Scientist: The target is a DUF4325 domain-containing protein from Methanimicrococcus sp. Hf6: MIIKATNHFKTGYSVEDSDILSNLIDSALANGEEKIIIDFTGIVDYCPAFFRFALTHRLEDMTREKYDERFRLIGLSELGKGAYKLTYDNMVSHYSLSPKARRELEKKLEELVQEYLY

The starting design is a 63-residue minibinder: SKMVRWIIKGQLIEFYANAAFKEFEKRGIDADDSKKVDELLAELKKKYHGPGTDFVKRVREAN

Predicted starting complex, target first:
Amino acid sequence: MIIKATNHFKTGYSVEDSDILSNLIDSALANGEEKIIIDFTGIVDYCPAFFRFALTHRLEDMTREKYDERFRLIGLSELGKGAYKLTYDNMVSHYSLSPKARRELEKKLEELVQEYLY
Amino acid sequence: SKMVRWIIKGQLIEFYANAAFKEFEKRGIDADDSKKVDELLAELKKKYHGPGTDFVKRVREAN
């Protein structure tokens, strides 16, 4: 199955567009799709959080090997490739932690960056 | 705006998470050791405070 990004959303950084992609992926999985190709051609700007909330959070519930077999991203800009790699690598590390350590680290990181958000 | 703030938050969280995971491995820090994690994050914040400011500027210029 191929999901063409520009048919459904315009950015690789908005919360709304990440929800759209997440829902498209959930629907494909619910329909029994074993391989999902996401074509990002035409999307220019990205942030890691977009990929985290739409896709890489699924590394919590499946092995890296199974994830890599199931999902393939094509048409990413160089910015998109970097953002994806960053969140993919972080998710692999993140879900190696105990649930408590994971929740605490997430909270601490949010507090750490807070001064840049006002 | 709210969108710029969300992008900045996401990027900075991923940046500091990546830096922390590298130091956990390098120093042998147990992530369940809350005190050592706090000390490490304080160190990383101090070390990268300038880059965080430059990052915010770069995001605003790119968008």

Where does it sit?

Colleague: Its first helix runs from target V15 and P48 past R52 and N90 to L97. Both binder helices meet the target's C-terminal helix, around K108 to L117. All structures and binding changes here are computed predictions, not measurements. Each mutant is compared with the template, the best design so far.

Scientist: What does L41R do?

Colleague: Predicted affinity decreases sharply. Binder L41, in helix 2, lies against target K108 and L112, whereas the mutant has no reliable pose. Arginine plausibly spoils a hydrophobic contact while bringing positive charge near K108.

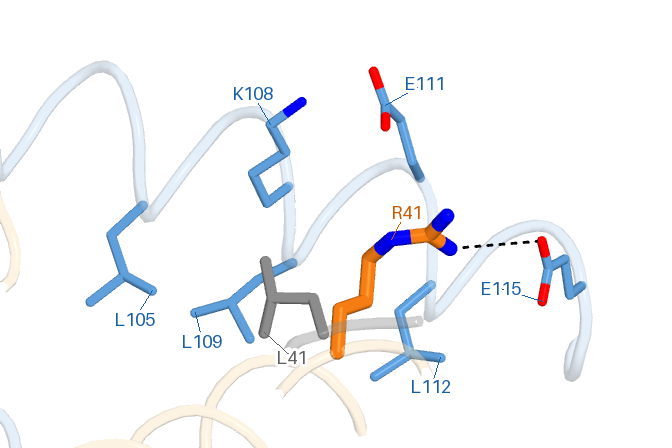
L41R near target K108 and L112, with the old side chain gray, the new one orange and target residues blue. In every panel, a dashed line is a polar contact in that particular model; the text goes by what most predictions agree on, which may be fewer bonds.

Scientist: And N18K, in helix 1?

Colleague: Predicted affinity increases greatly, making this the template. Lysine keeps asparagine's contact with target L86 and adds a backbone hydrogen bond to N90. Elsewhere, binder W6 reaches target F50, binder E14 bonds to T87, and binder F24 meets L105. Lysine favors helices more than asparagine does, so it may help seat the whole helix.

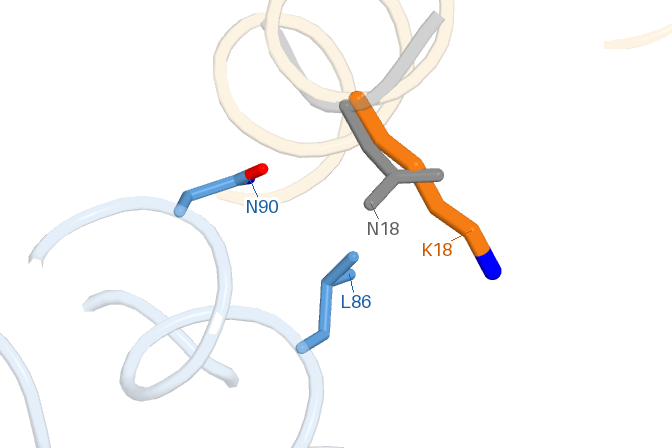
N18K beside target L86 and N90.

Scientist: What about K18N+A31M?

Colleague: There is a large decrease in predicted affinity. Binder M31, in the loop, adds target L105 to alanine's L97 contact. N18 keeps lysine's local contacts, though the target F50 and T87 interactions disappear. Undoing the earlier gain is a likely cause, but methionine's share is unclear.

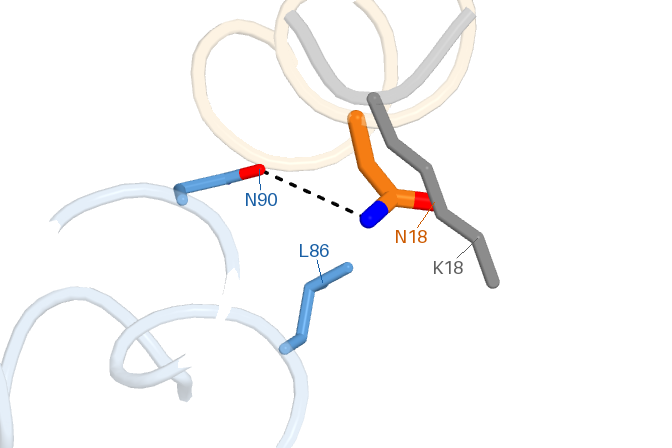
K18N beside target L86 and N90.

Scientist: How does F21L fare?

Colleague: Predicted affinity decreases steeply. Binder F21, in helix 1, nestles among target S93, H94, L97 and L105. Leucine loses L105, suggesting that it is too short to span this patch.

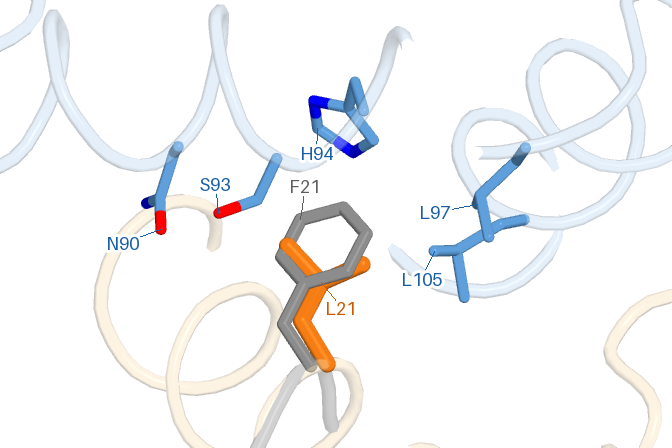
F21L among target S93, H94, L97 and L105.

Scientist: And E14K+A17L, both in helix 1?

Colleague: The pair brings a large decrease in predicted affinity, with no dependable pose. Binder E14 normally forms a salt bridge with target R52 and hydrogen bonds with T87 and N90, while A17 only grazes N90 and L109. Lysine facing R52 could be repelled, although leucine may also contribute.

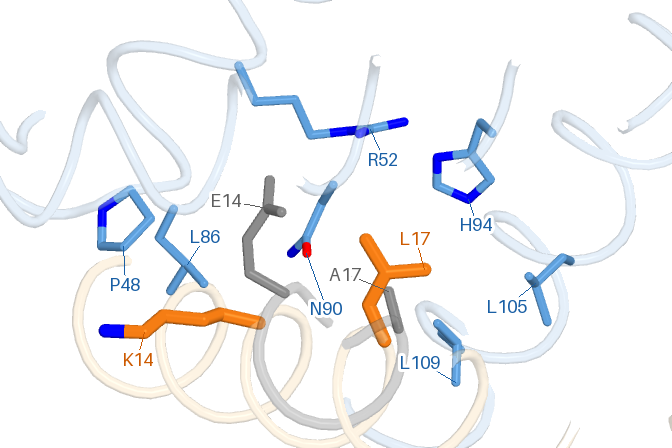
E14K+A17L near target R52, N90 and L109.

Scientist: What happens with G10S?

Colleague: Predicted affinity is essentially unchanged. Glycine in helix 1 just brushes target A49; serine contacts C47 and A49 and hydrogen bonds to the A49 backbone. Binder W6 loses target S14 and F50, however, and binder E14 loses its T87 bond, so gains and losses may cancel.

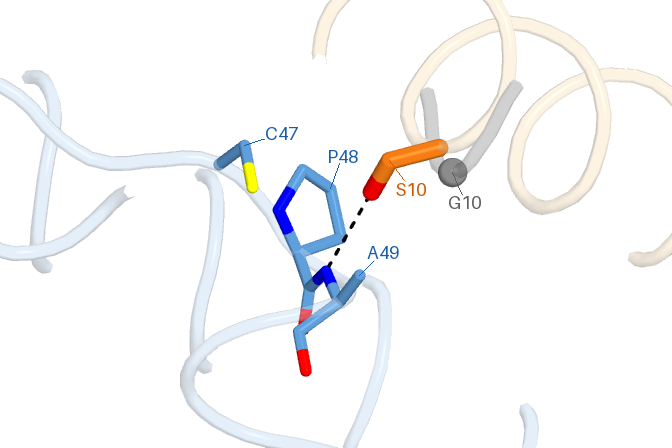
G10S beside target C47, P48 and A49.

Scientist: What about F21M?

Colleague: Predicted affinity decreases markedly. Like leucine, methionine retains target S93, H94 and L97 but misses L105. New contacts with target Y116 elsewhere do not compensate. A flexible hydrophobic chain seems a poor replacement for a broad, flat ring.

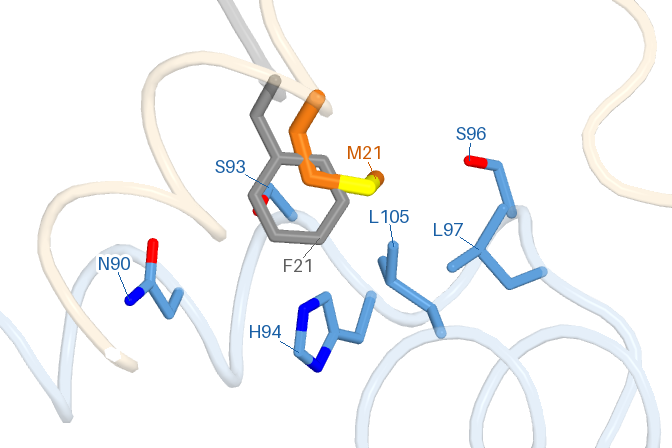
F21M among target S93, H94, L97 and L105.

Scientist: And F21Y?

Colleague: Predicted affinity stays about level, so the template keeps phenylalanine. Tyrosine preserves the ring's contacts, including target L105, touches N90 and hydrogen bonds to H94, while binder K18 loses its N90 bond. Together, these substitutions suggest that an aromatic ring reaching L105 matters more than an added polar group.

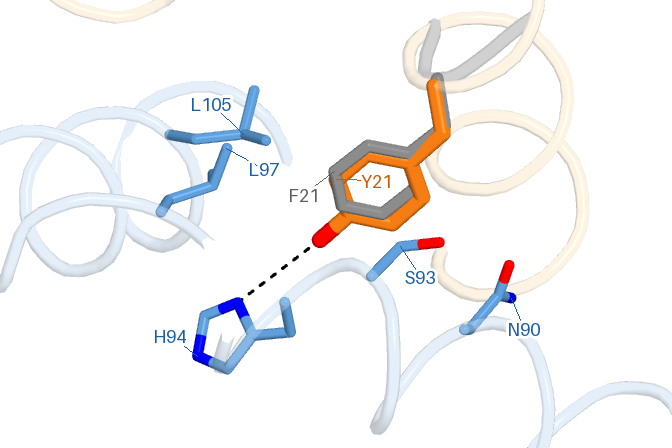
F21Y among target N90, S93, H94, L97 and L105.

Scientist: What does E14V+R60E give?

Colleague: A large decrease in predicted affinity. Valine keeps target L86 and the backbone bond to N90, but gives up P48, the R52 salt bridge and the side-chain hydrogen bonds. In helix 2, R60 only skims target Y116 and Y118, and glutamate makes no lasting contact. Losing the E14 network is the likelier cause, though the two substitutions cannot be separated.

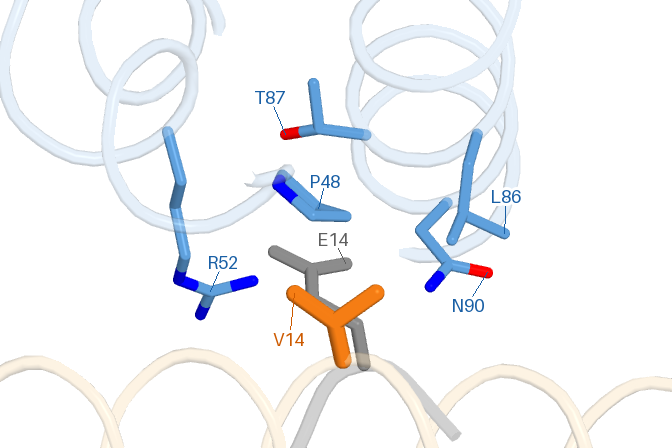
E14V near target P48, R52, L86, T87 and N90.

Scientist: How about W6I+A31F?

Colleague: Predicted affinity decreases heavily, and the pose becomes uncertain. Binder W6, early in helix 1, covers a wide patch including target Y13, V15, A49 and F53, which isoleucine probably cannot fill. Phenylalanine might also crowd the loop's contact with target L97, so either could be responsible.

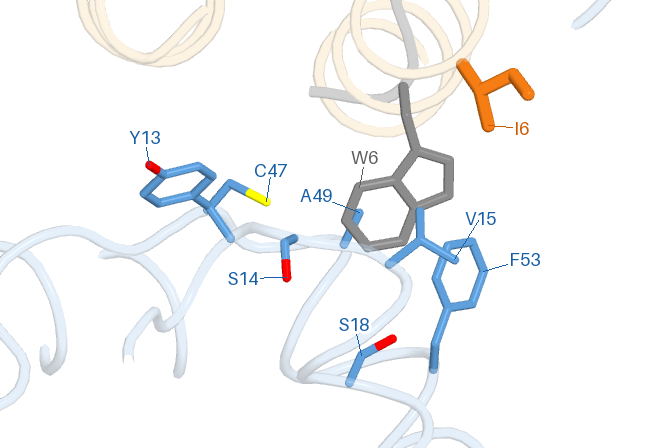
W6I near target Y13, V15, A49 and F53.

Scientist: And Y16W, in helix 1?

Colleague: Predicted affinity decreases. Tryptophan keeps tyrosine's contact with target L112 and adds Y116, but binder I13, L41 and K45 lose packing against target E110, L112 and E115, respectively. The larger ring may displace its neighbors.

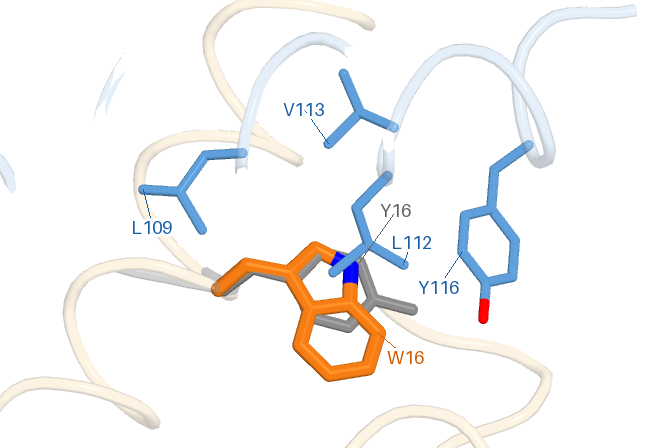
Y16W beside target L112, V113 and Y116.

Scientist: What does A17R do?

Colleague: Predicted affinity increases, and the template now carries A17R with N18K. Where alanine hardly reached the target, arginine lies along N90, M91 and L109, hydrogen bonds to H94 and forms a salt bridge with E106. These gains apparently outweigh the nearby positive charge of target R52 and the loss of bonds from binder E14 to T87 and binder K18 to N90.

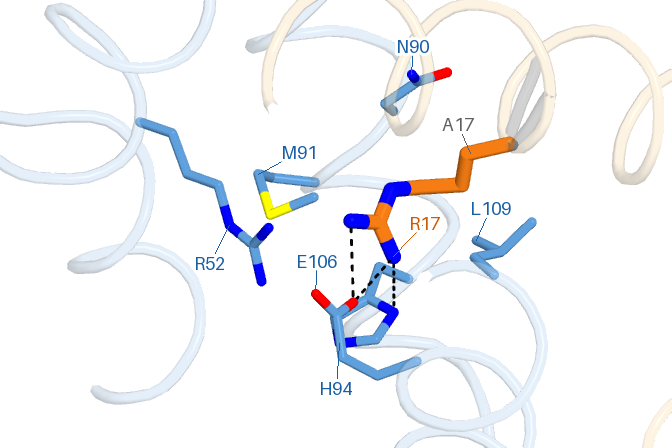
A17R among target R52, N90, M91, H94, E106 and L109.

Scientist: And T53S?

Colleague: Predicted affinity hardly moves. Neither side chain at this helix 2 position holds a contact with the target. Binder Y16 and Y48 gain hydrogen bonds to target Y116, without evident benefit.

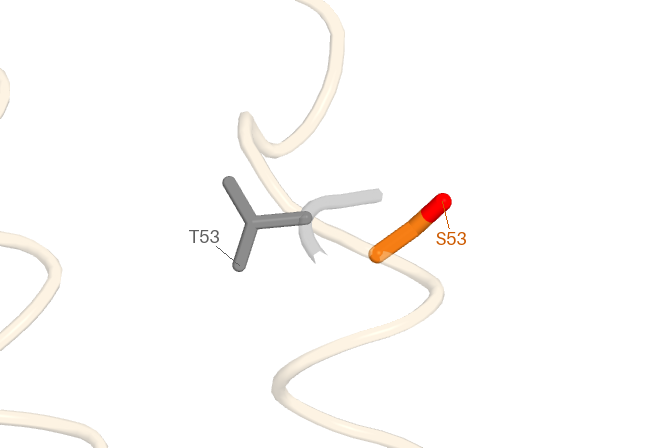
T53S, with the old binder laid onto the new pose and no target residue close enough to draw.

Scientist: What about R17K+G50V?

Colleague: This pair decreases predicted affinity. Lysine keeps the salt bridge to target E106 but loses M91 and the H94 hydrogen bond. In helix 2, valine loses the backbone bond that G50 makes to target Y116. Either loss could matter, but charge alone does not reproduce arginine's contacts.

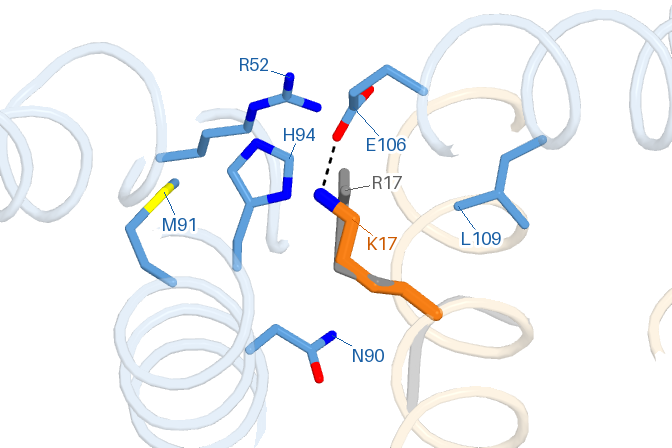
R17K among target R52, N90, M91, H94, E106 and L109.

Scientist: How does Q11K+L12M fare?

Colleague: Predicted affinity is about the same. In helix 1, position 11 still touches target P48, and position 12 still touches V113 and Y116. The replacements seem to supply equivalent packing, and the template stands.

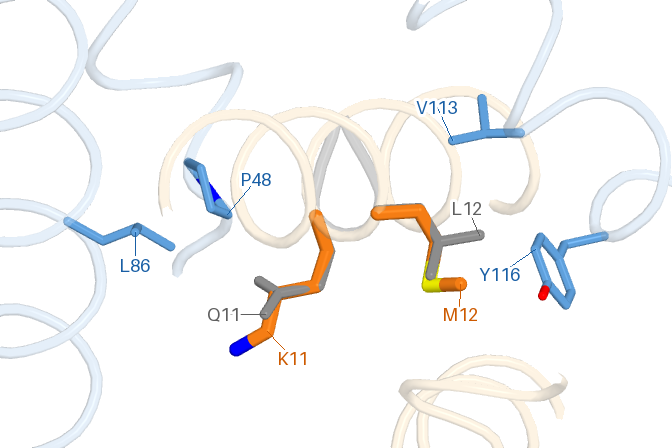
Q11K+L12M near target P48, V113 and Y116.

Scientist: And M3L+G52L?

Colleague: Predicted affinity increases, and both substitutions join the template. At the start of helix 1, leucine keeps methionine's contact with target Y13 and adds S14. In helix 2, L52 reaches target Y116, where glycine had no steady contact. Binder Y16 also packs and hydrogen bonds against Y116. Enclosing that ring may help, as may replacing a helical glycine, but neither substitution can be credited alone.

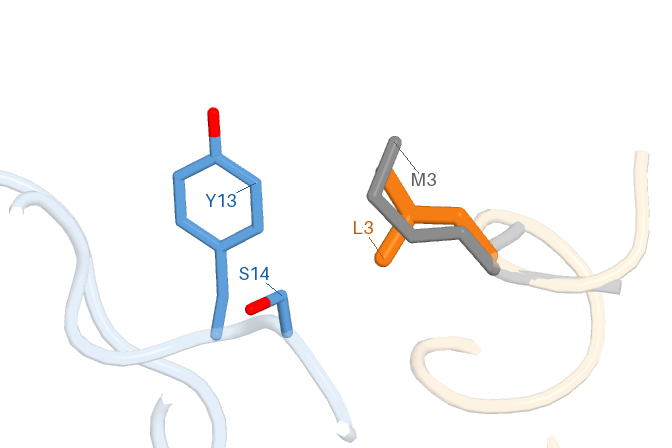
M3L beside target Y13 and S14.

Scientist: Which design comes out best overall?

Colleague: The one carrying M3L+A17R+N18K+G52L, with a confidently modelled interface and a large increase in predicted affinity over the start: SKLVRWIIKGQLIEFYRKAAFKEFEKRGIDADDSKKVDELLAELKKKYHGPLTDFVKRVREAN

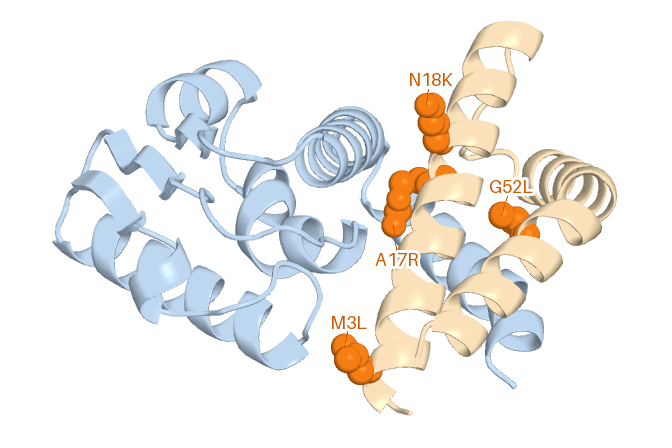
The final complex, with the target pale blue, the binder pale orange and side chains that differ from the start as orange spheres.

Scientist: So what does this target want from a binder?

Colleague: The predictions favor an aromatic ring at binder position 21 that reaches target L105, lysine over asparagine at 18, and arginine at 17 engaging target H94 and E106. They favor leucine at 41, near target K108, and tyrosine over tryptophan at 16.

With less certainty, because the evidence comes from paired substitutions, they favor glutamate at 14 facing target R52 and N90, tryptophan at 6 over the patch around target V15 and A49, and leucines at 3 and 52. Positions 10, 11, 12 and 53 tolerate the modest changes tried.

The changes to avoid are leucine or methionine at 21, arginine at 41, and probably anything that strips the acid from 14 or the ring from 6. Extra hydrogen bonds or bulk do not reliably raise predicted affinity, especially when neighboring contacts are lost.